Recognition of a DUF4828 domain-containing protein by a helical minibinder

The surface that this binder covered on its target, a DUF4828 domain-containing protein, was built mainly from strands and the loops beside them. It offered prolines and aliphatic side chains for packing, exposed backbone for hydrogen bonding, and a loop bearing a histidine and a tyrosine.

Target sequence: MKNGQSFFRDFLPKQKHTKQSKKVSPIIFVGSWQLQLSDNARIHSLVIGPDLTVNIDHRTIPAQVESLTSDSLVLLDHYGYHITIQADNDVPVQLFDEADDVYYVISPVQDQ

Starting sequence of the 66-residue minibinder: MVKTAAQMSREERERLERRSLRYLQEQLEGGEAAQRAWVASPPPAEGYDPSENASRRRYEAWLARQ

In the starting model, the binder's N-terminal loop paired with the strand at target S32. Helix 1 ran from target S25, P26 and I27, past P50 and D51, to V65 and L68. Helix 2 laid binder W38 against target P62, A63, Q64, D77 and H78, and the following loop reached target H78 and Y79.

All structures were computed, and each effect came from comparing predicted interfaces, with nothing measured. Each trial in this ranked series was judged against the parent sequence, meaning the best design up to that point.

In trial 1, the variant with Q to M at position 66 was predicted to bind the target about as well as the parent sequence. Neither side chain made a lasting contact from the binder's C-terminus. The binder shifted on the target and its Q35 left target E66, at no evident net cost. The mutation was not kept.

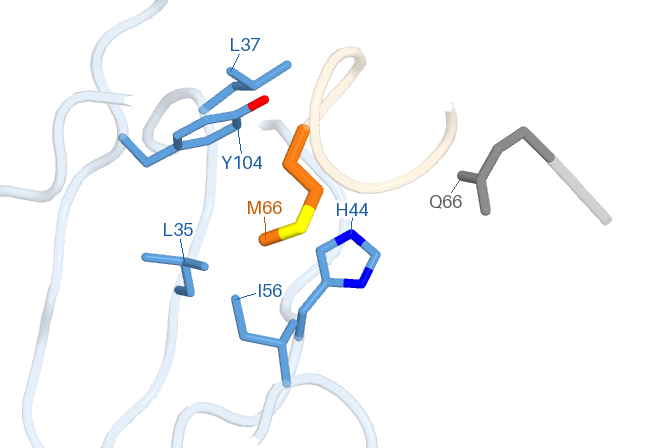
Q to M at position 66 with target L35, L37, H44, I56 and Y104, the parent overlaid on the new pose, with the old side chain gray, the new one orange and target residues blue. Only one of the repeated predictions is pictured each time, with dashes for its possible hydrogen bonds; the text follows the consensus of the predictions, so the two can differ.

Following the mutation of E to A at position 17 in trial 2, the binder was predicted to bind more weakly. In the parent sequence, E17 reached from helix 1 to form a hydrogen bond with target S25. Alanine's side chain cannot make that bond, which may be why the variant could not be placed reliably on the target. Glutamate stayed.

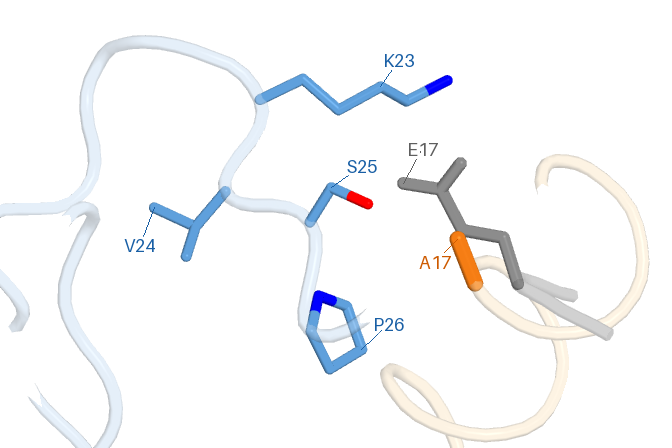
E to A at position 17, beside target K23, V24, S25 and P26.

In trial 3, P to A at position 42 together with Y to F at position 59 left predicted binding essentially unchanged. Binder P42 had only grazed target H78, whereas A42 rested on both H78 and Y79. In helix 3, F59 also met target Y79, where the tyrosine had held no regular contact. However, the pose moved, and binder S41 and P43 lost their hold on target H78. Gains and losses may have cancelled, and the pair was not adopted.

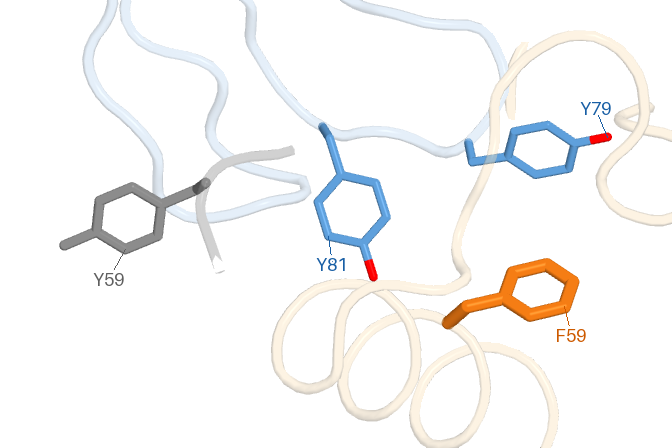
Y to F at position 59 with target Y79 and Y81, the parent overlaid on the new pose.

Our calculations for trial 4 indicated that S to W at position 20 disfavored complex formation. The serine, in helix 1, lay against target P26 and formed a hydrogen bond with the backbone of target P50. The variant gave no dependable pose, plausibly because an indole ring was too large for so close an approach between helix and target. The parent sequence was retained.

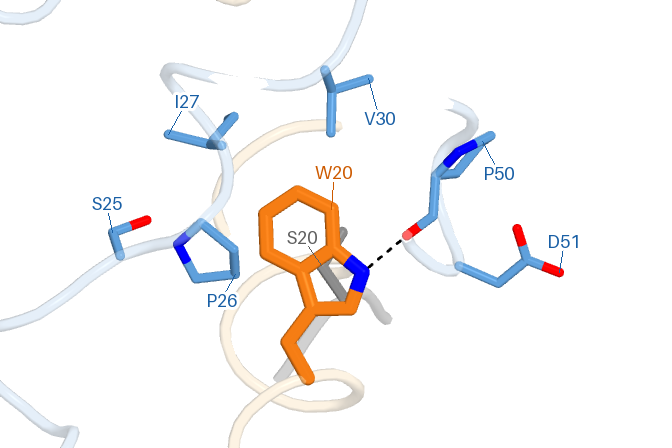
S to W at position 20, among target S25, P26, I27, V30, P50 and D51.

In trial 5, E to L at position 17 weakened predicted binding and was set aside. As with alanine, the binder's placement became uncertain. Leucine supplies much of glutamate's bulk but none of its polarity, so the two results together suggested that the position depended on a polar group able to engage target S25.

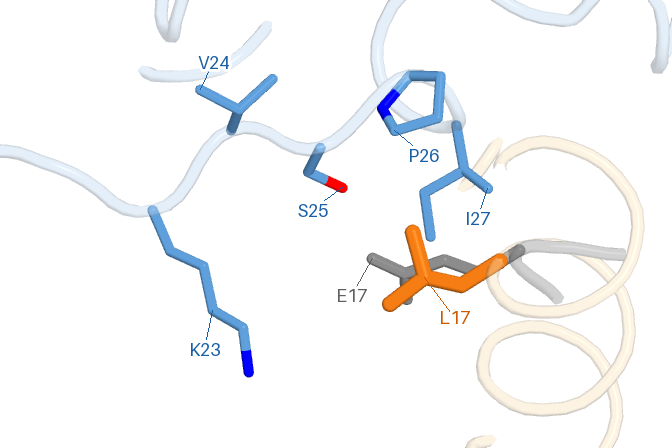
E to L at position 17, beside target K23 through I27.

The variant in trial 6, L to F at position 63, was expected to bind about as well as the parent sequence. The leucine in helix 3 had no consistent partner on the target. In a shifted pose, the phenylalanine reached target I56, while binder P43 came away from target H78. This exchange brought no net advantage, and leucine remained.

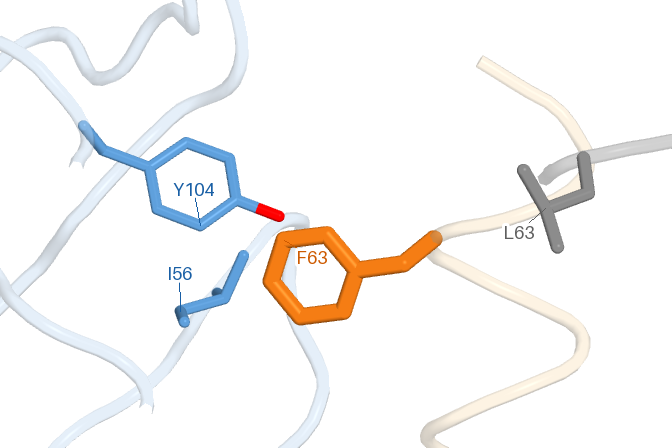
L to F at position 63 with target I56 and Y104, the parent overlaid on the new pose.

After R to P at position 19 and Y to V at position 23 in trial 7, modelled binding was weaker. Both original residues had rested on target P50, and the tyrosine on target D51 as well. No reliable arrangement emerged for the variant, which was dropped. Proline lacks the amide hydrogen needed within a helix, so disruption of helix 1 was a reasonable explanation, although the trial did not separate the mutations.

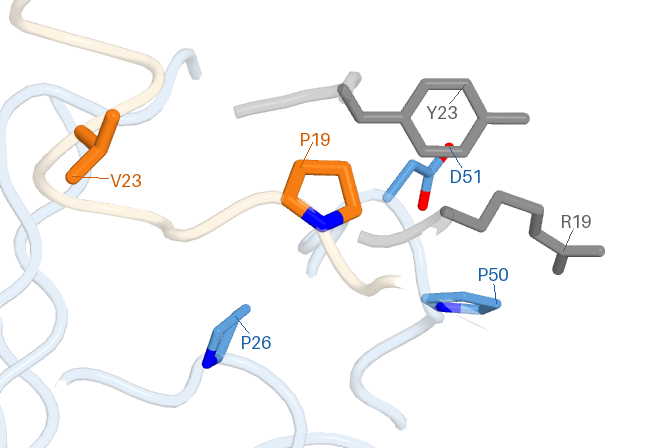
R to P at position 19 and Y to V at position 23 with target P26, P50 and D51, the variant overlaid on the parent's pose.

In trial 8, V to A at position 2 combined with R to S at position 13 reduced predicted binding to the target. Binder V2 had lain on target G31 and V47 while its backbone bonded to target S32, and binder R13 had covered target I27. The variant's position on the target was unresolved. Both mutations removed packing surface from the same end of the interface, and either could have been responsible. Neither was kept.

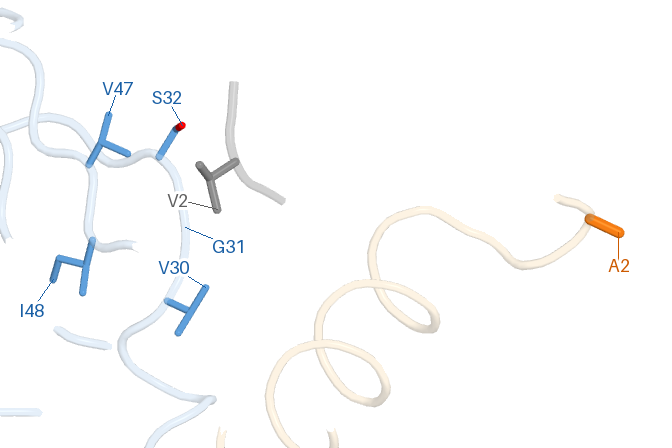
V to A at position 2 with target V30, G31, S32, V47 and I48, the variant overlaid on the parent's pose.

Our calculations indicated that Q to S at position 66, in trial 9, was neutral toward complex formation. Like glutamine and methionine, serine found no stable contact there. Elsewhere, binder R65 met target Y79 and binder L16 left target P50. The terminal side chain seemed to matter little, and the parent sequence stood.

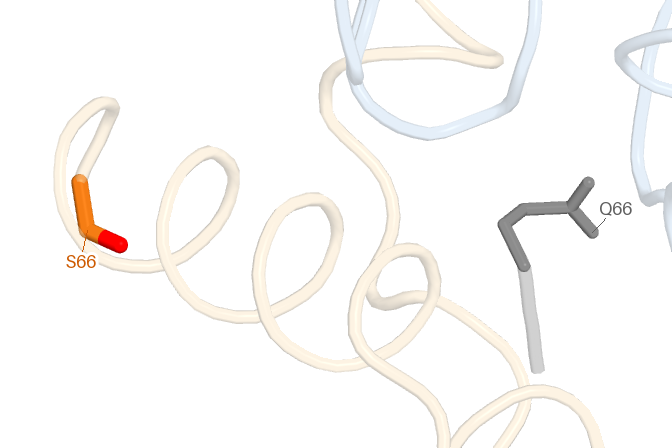
Q to S at position 66, the parent overlaid on the new pose, with no target residue near enough to draw.

In trial 10, L to V at position 24 improved predicted binding. The leucine in helix 1 had contacted target V65 and L68, whereas valine sat against target L52 and L68. Binder W38 gained packing on target L76 and a hydrogen bond to its backbone, and binder Q27 traded its bond to the backbone of target D51 for packing on target Q64. A shorter hydrophobic side chain may have let both helices settle more favorably on the strands. This variant became the parent sequence.

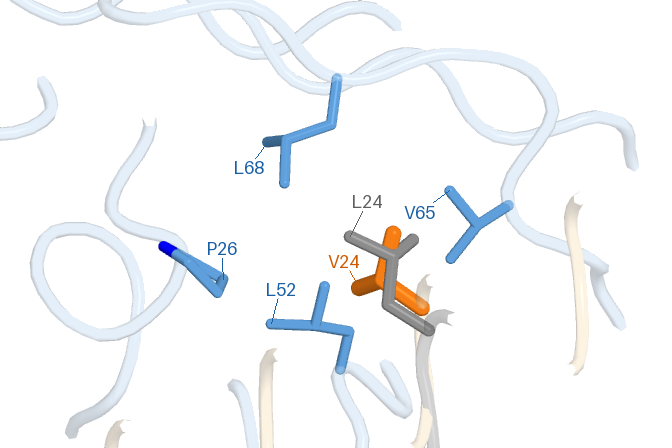
L to V at position 24, among target P26, L52, V65 and L68.

The variant in trial 11, with Y to V at position 23 and A to P at position 45, was predicted to bind the target better. Valine touched target D51 as the tyrosine had, and loop position 45 had no persistent contact before or after. Binder V24 moved from target L52 to P26. These contacts did not clearly explain the gain, though proline may have stiffened the loop. Both mutations were carried forward. The tolerance of V23 here also pointed toward P19 as the liability in trial 7, albeit in a different background.

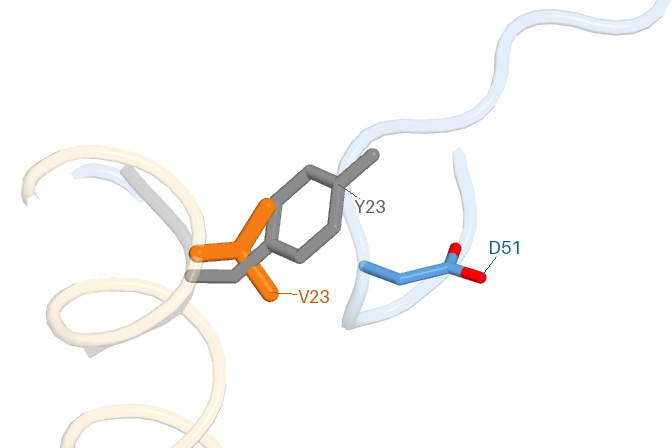
Y to V at position 23, beside target D51.

Following Q to V at position 35 in trial 12, the binder was expected to hold the target more weakly. From helix 2, glutamine had spanned target E66 and L76, but valine reached only L76. Its shorter reach, perhaps with the lower helix propensity of a beta-branched residue, could account for the loss. Glutamine was retained.

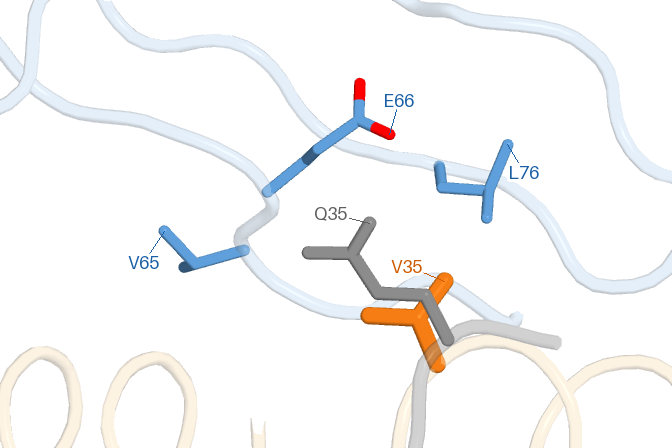
Q to V at position 35, with target V65, E66 and L76.

In trial 13, S to A at position 20 and V to L at position 39 left computed binding much as it was. Alanine still lay on target P26 but gave up the hydrogen bond to the backbone of target P50. Leucine, in helix 2, kept target L76 and exchanged target G80 for H78, while binder W38 lost its bond to the backbone of target L76. The serine hydroxyl thus appeared dispensable, unless the leucine compensated for it. The parent sequence did not change.

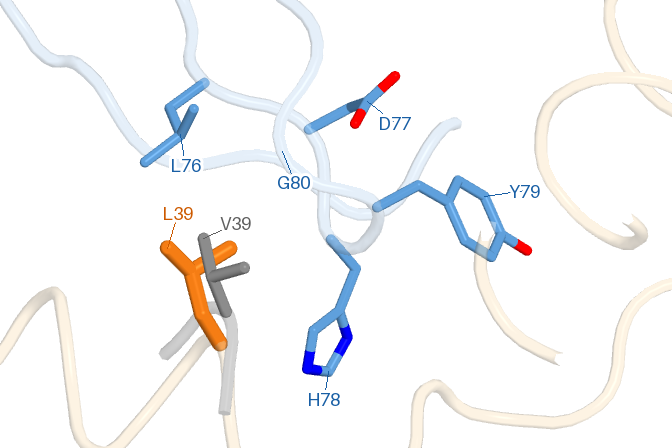
V to L at position 39, with target L76 through G80.

For trial 14, our calculations indicated that S to W at position 20, now in the updated parent sequence, strongly disfavored complex formation. Tryptophan spread across target P26, V30, I48, P50 and L52, without serine's hydrogen bond. Although neighboring residues found some new partners, binder M8, V23 and V24 lost target I27, D51 and P26, respectively. The ring probably made room for itself by disturbing the seating of helix 1, so its extensive contact did not amount to a good fit. Serine stayed.

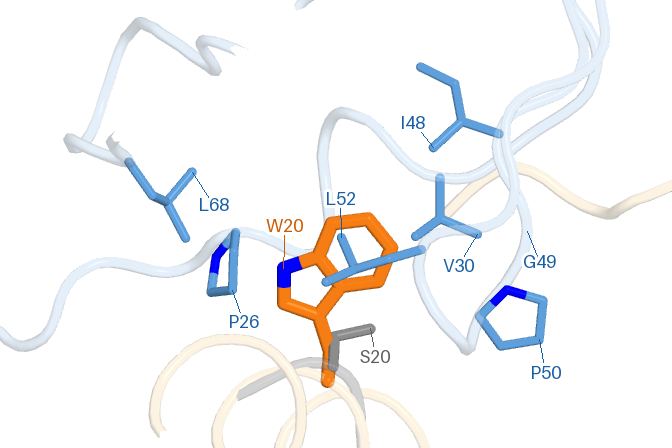
S to W at position 20, among target P26, V30, I48, P50 and L52.

In trial 15, L to V at position 16 improved modelled binding. Leucine had touched only target P50, whereas valine nestled against target I27, V30 and P50. Binder S20 gained packing on target L52 and now bonded to the backbone of target P50 through its own backbone instead of its side chain, while binder M8 left target I27. The compact, branched valine apparently matched this nonpolar patch more closely, and it entered the parent sequence.

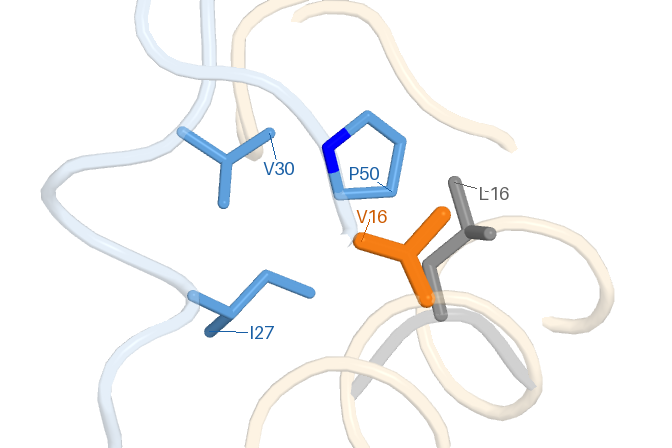
L to V at position 16, with target I27, V30 and P50.

The variant in trial 16, M to Q at position 1, was predicted to bind about as well as its parent. Either residue merely brushed target S32, consistent with a largely exposed terminal side chain. The mutation was not taken forward.

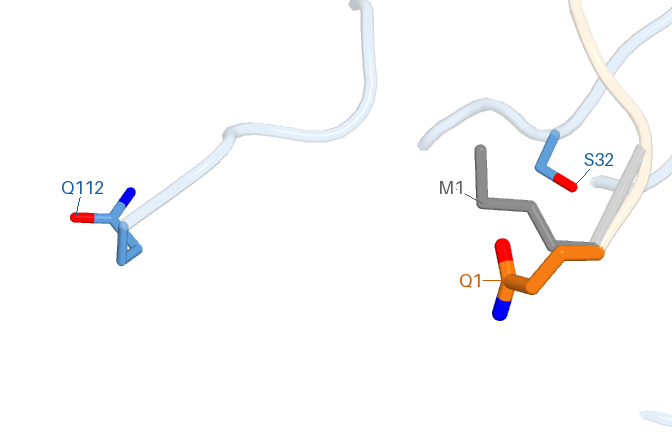
M to Q at position 1, with target S32 and Q112.

Following R to F at position 58 in trial 17, predicted binding was about as strong as before. In this comparison the arginine of helix 3 formed salt bridges with target D77 and D97 and lay against target Y79, Y81 and A99. Phenylalanine instead contacted target I61, P62 and Y79. Nonpolar packing may have replaced the charge pairing, or neither contributed much. Arginine was kept.

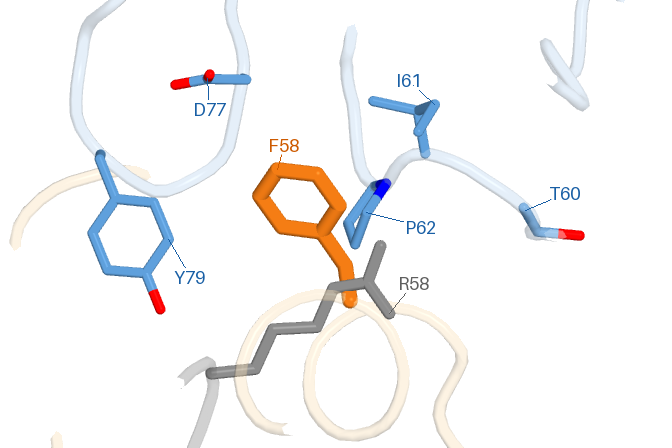
R to F at position 58 with target T60, I61, P62, D77 and Y79, the parent overlaid on the new pose.

In trial 18, P to A at position 42 together with P to V at position 43 strengthened predicted binding to the target. Binder P42 had made no sustained contact, and P43 had rested on target H78 and Y79. In the variant, A42 took over that packing, the backbone of V43 formed a hydrogen bond to target Y79, and binder V39 also gained target H78 and Y79. Replacing prolines frees backbone amides and relaxes a loop's geometry, which may have allowed this fit. Alanine at position 42 had belonged to a neutral pair in trial 3, but neither mutation was tested alone, so the credit remained with the pair. Both were kept.

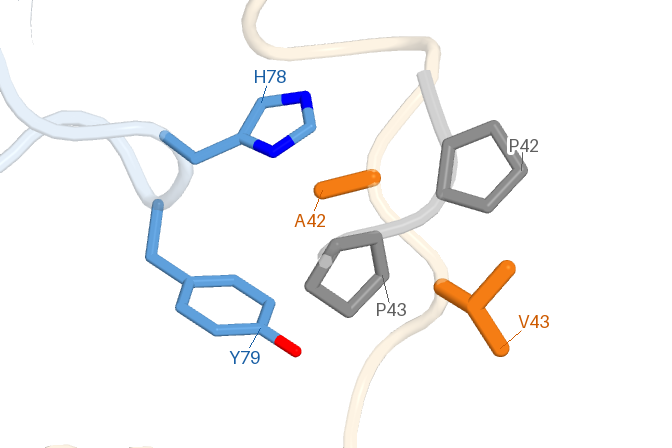
P to A at position 42 and P to V at position 43, with target H78 and Y79.

That variant was the best of the series and was predicted to bind far better than the starting design. It differed from the start in carrying V16, V23, V24, A42, V43 and P45.

Final sequence: MVKTAAQMSREERERVERRSLRVVQEQLEGGEAAQRAWVASAVPPEGYDPSENASRRRYEAWLARQ

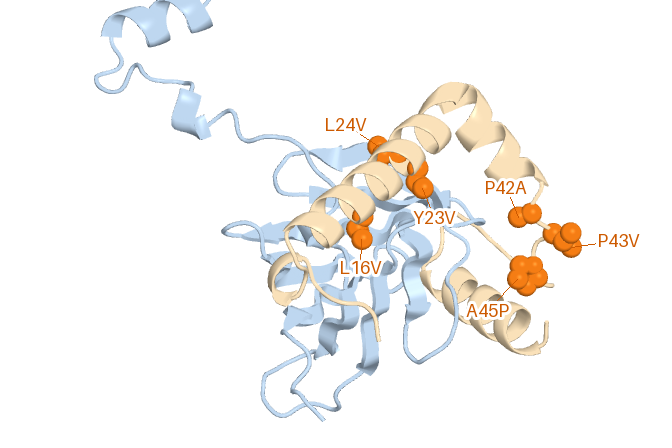
The whole final complex, with the target pale blue, the binder pale orange and the side chains that differ from the start as orange spheres.

Against this target, the predictions favored compact side chains along the contact face of helix 1: valine at binder position 16 for target I27, V30 and P50, valine at position 24 for target P26, V65 and L68, and a small residue at position 20 beside target P26. Valine at position 23 was favored in combination with proline at 45. Longer polar side chains were preferred at position 17, where glutamate bonded to target S25, and at position 35, where glutamine lay on target L76. Binder V2 and R13 were worth preserving, at least as a pair. Binder Q27 and W38 remained central in the final interface, though neither was varied, and target H78 and Y79 were best met by alanine and valine together at positions 42 and 43, offering close packing and an available backbone.

The predictions argued against tryptophan at position 20, nonpolar replacements at 17, valine at 35 and, probably, proline within helix 1. Mutations at the terminal residues and in helix 3 brought no predicted benefit, even when they created new contacts.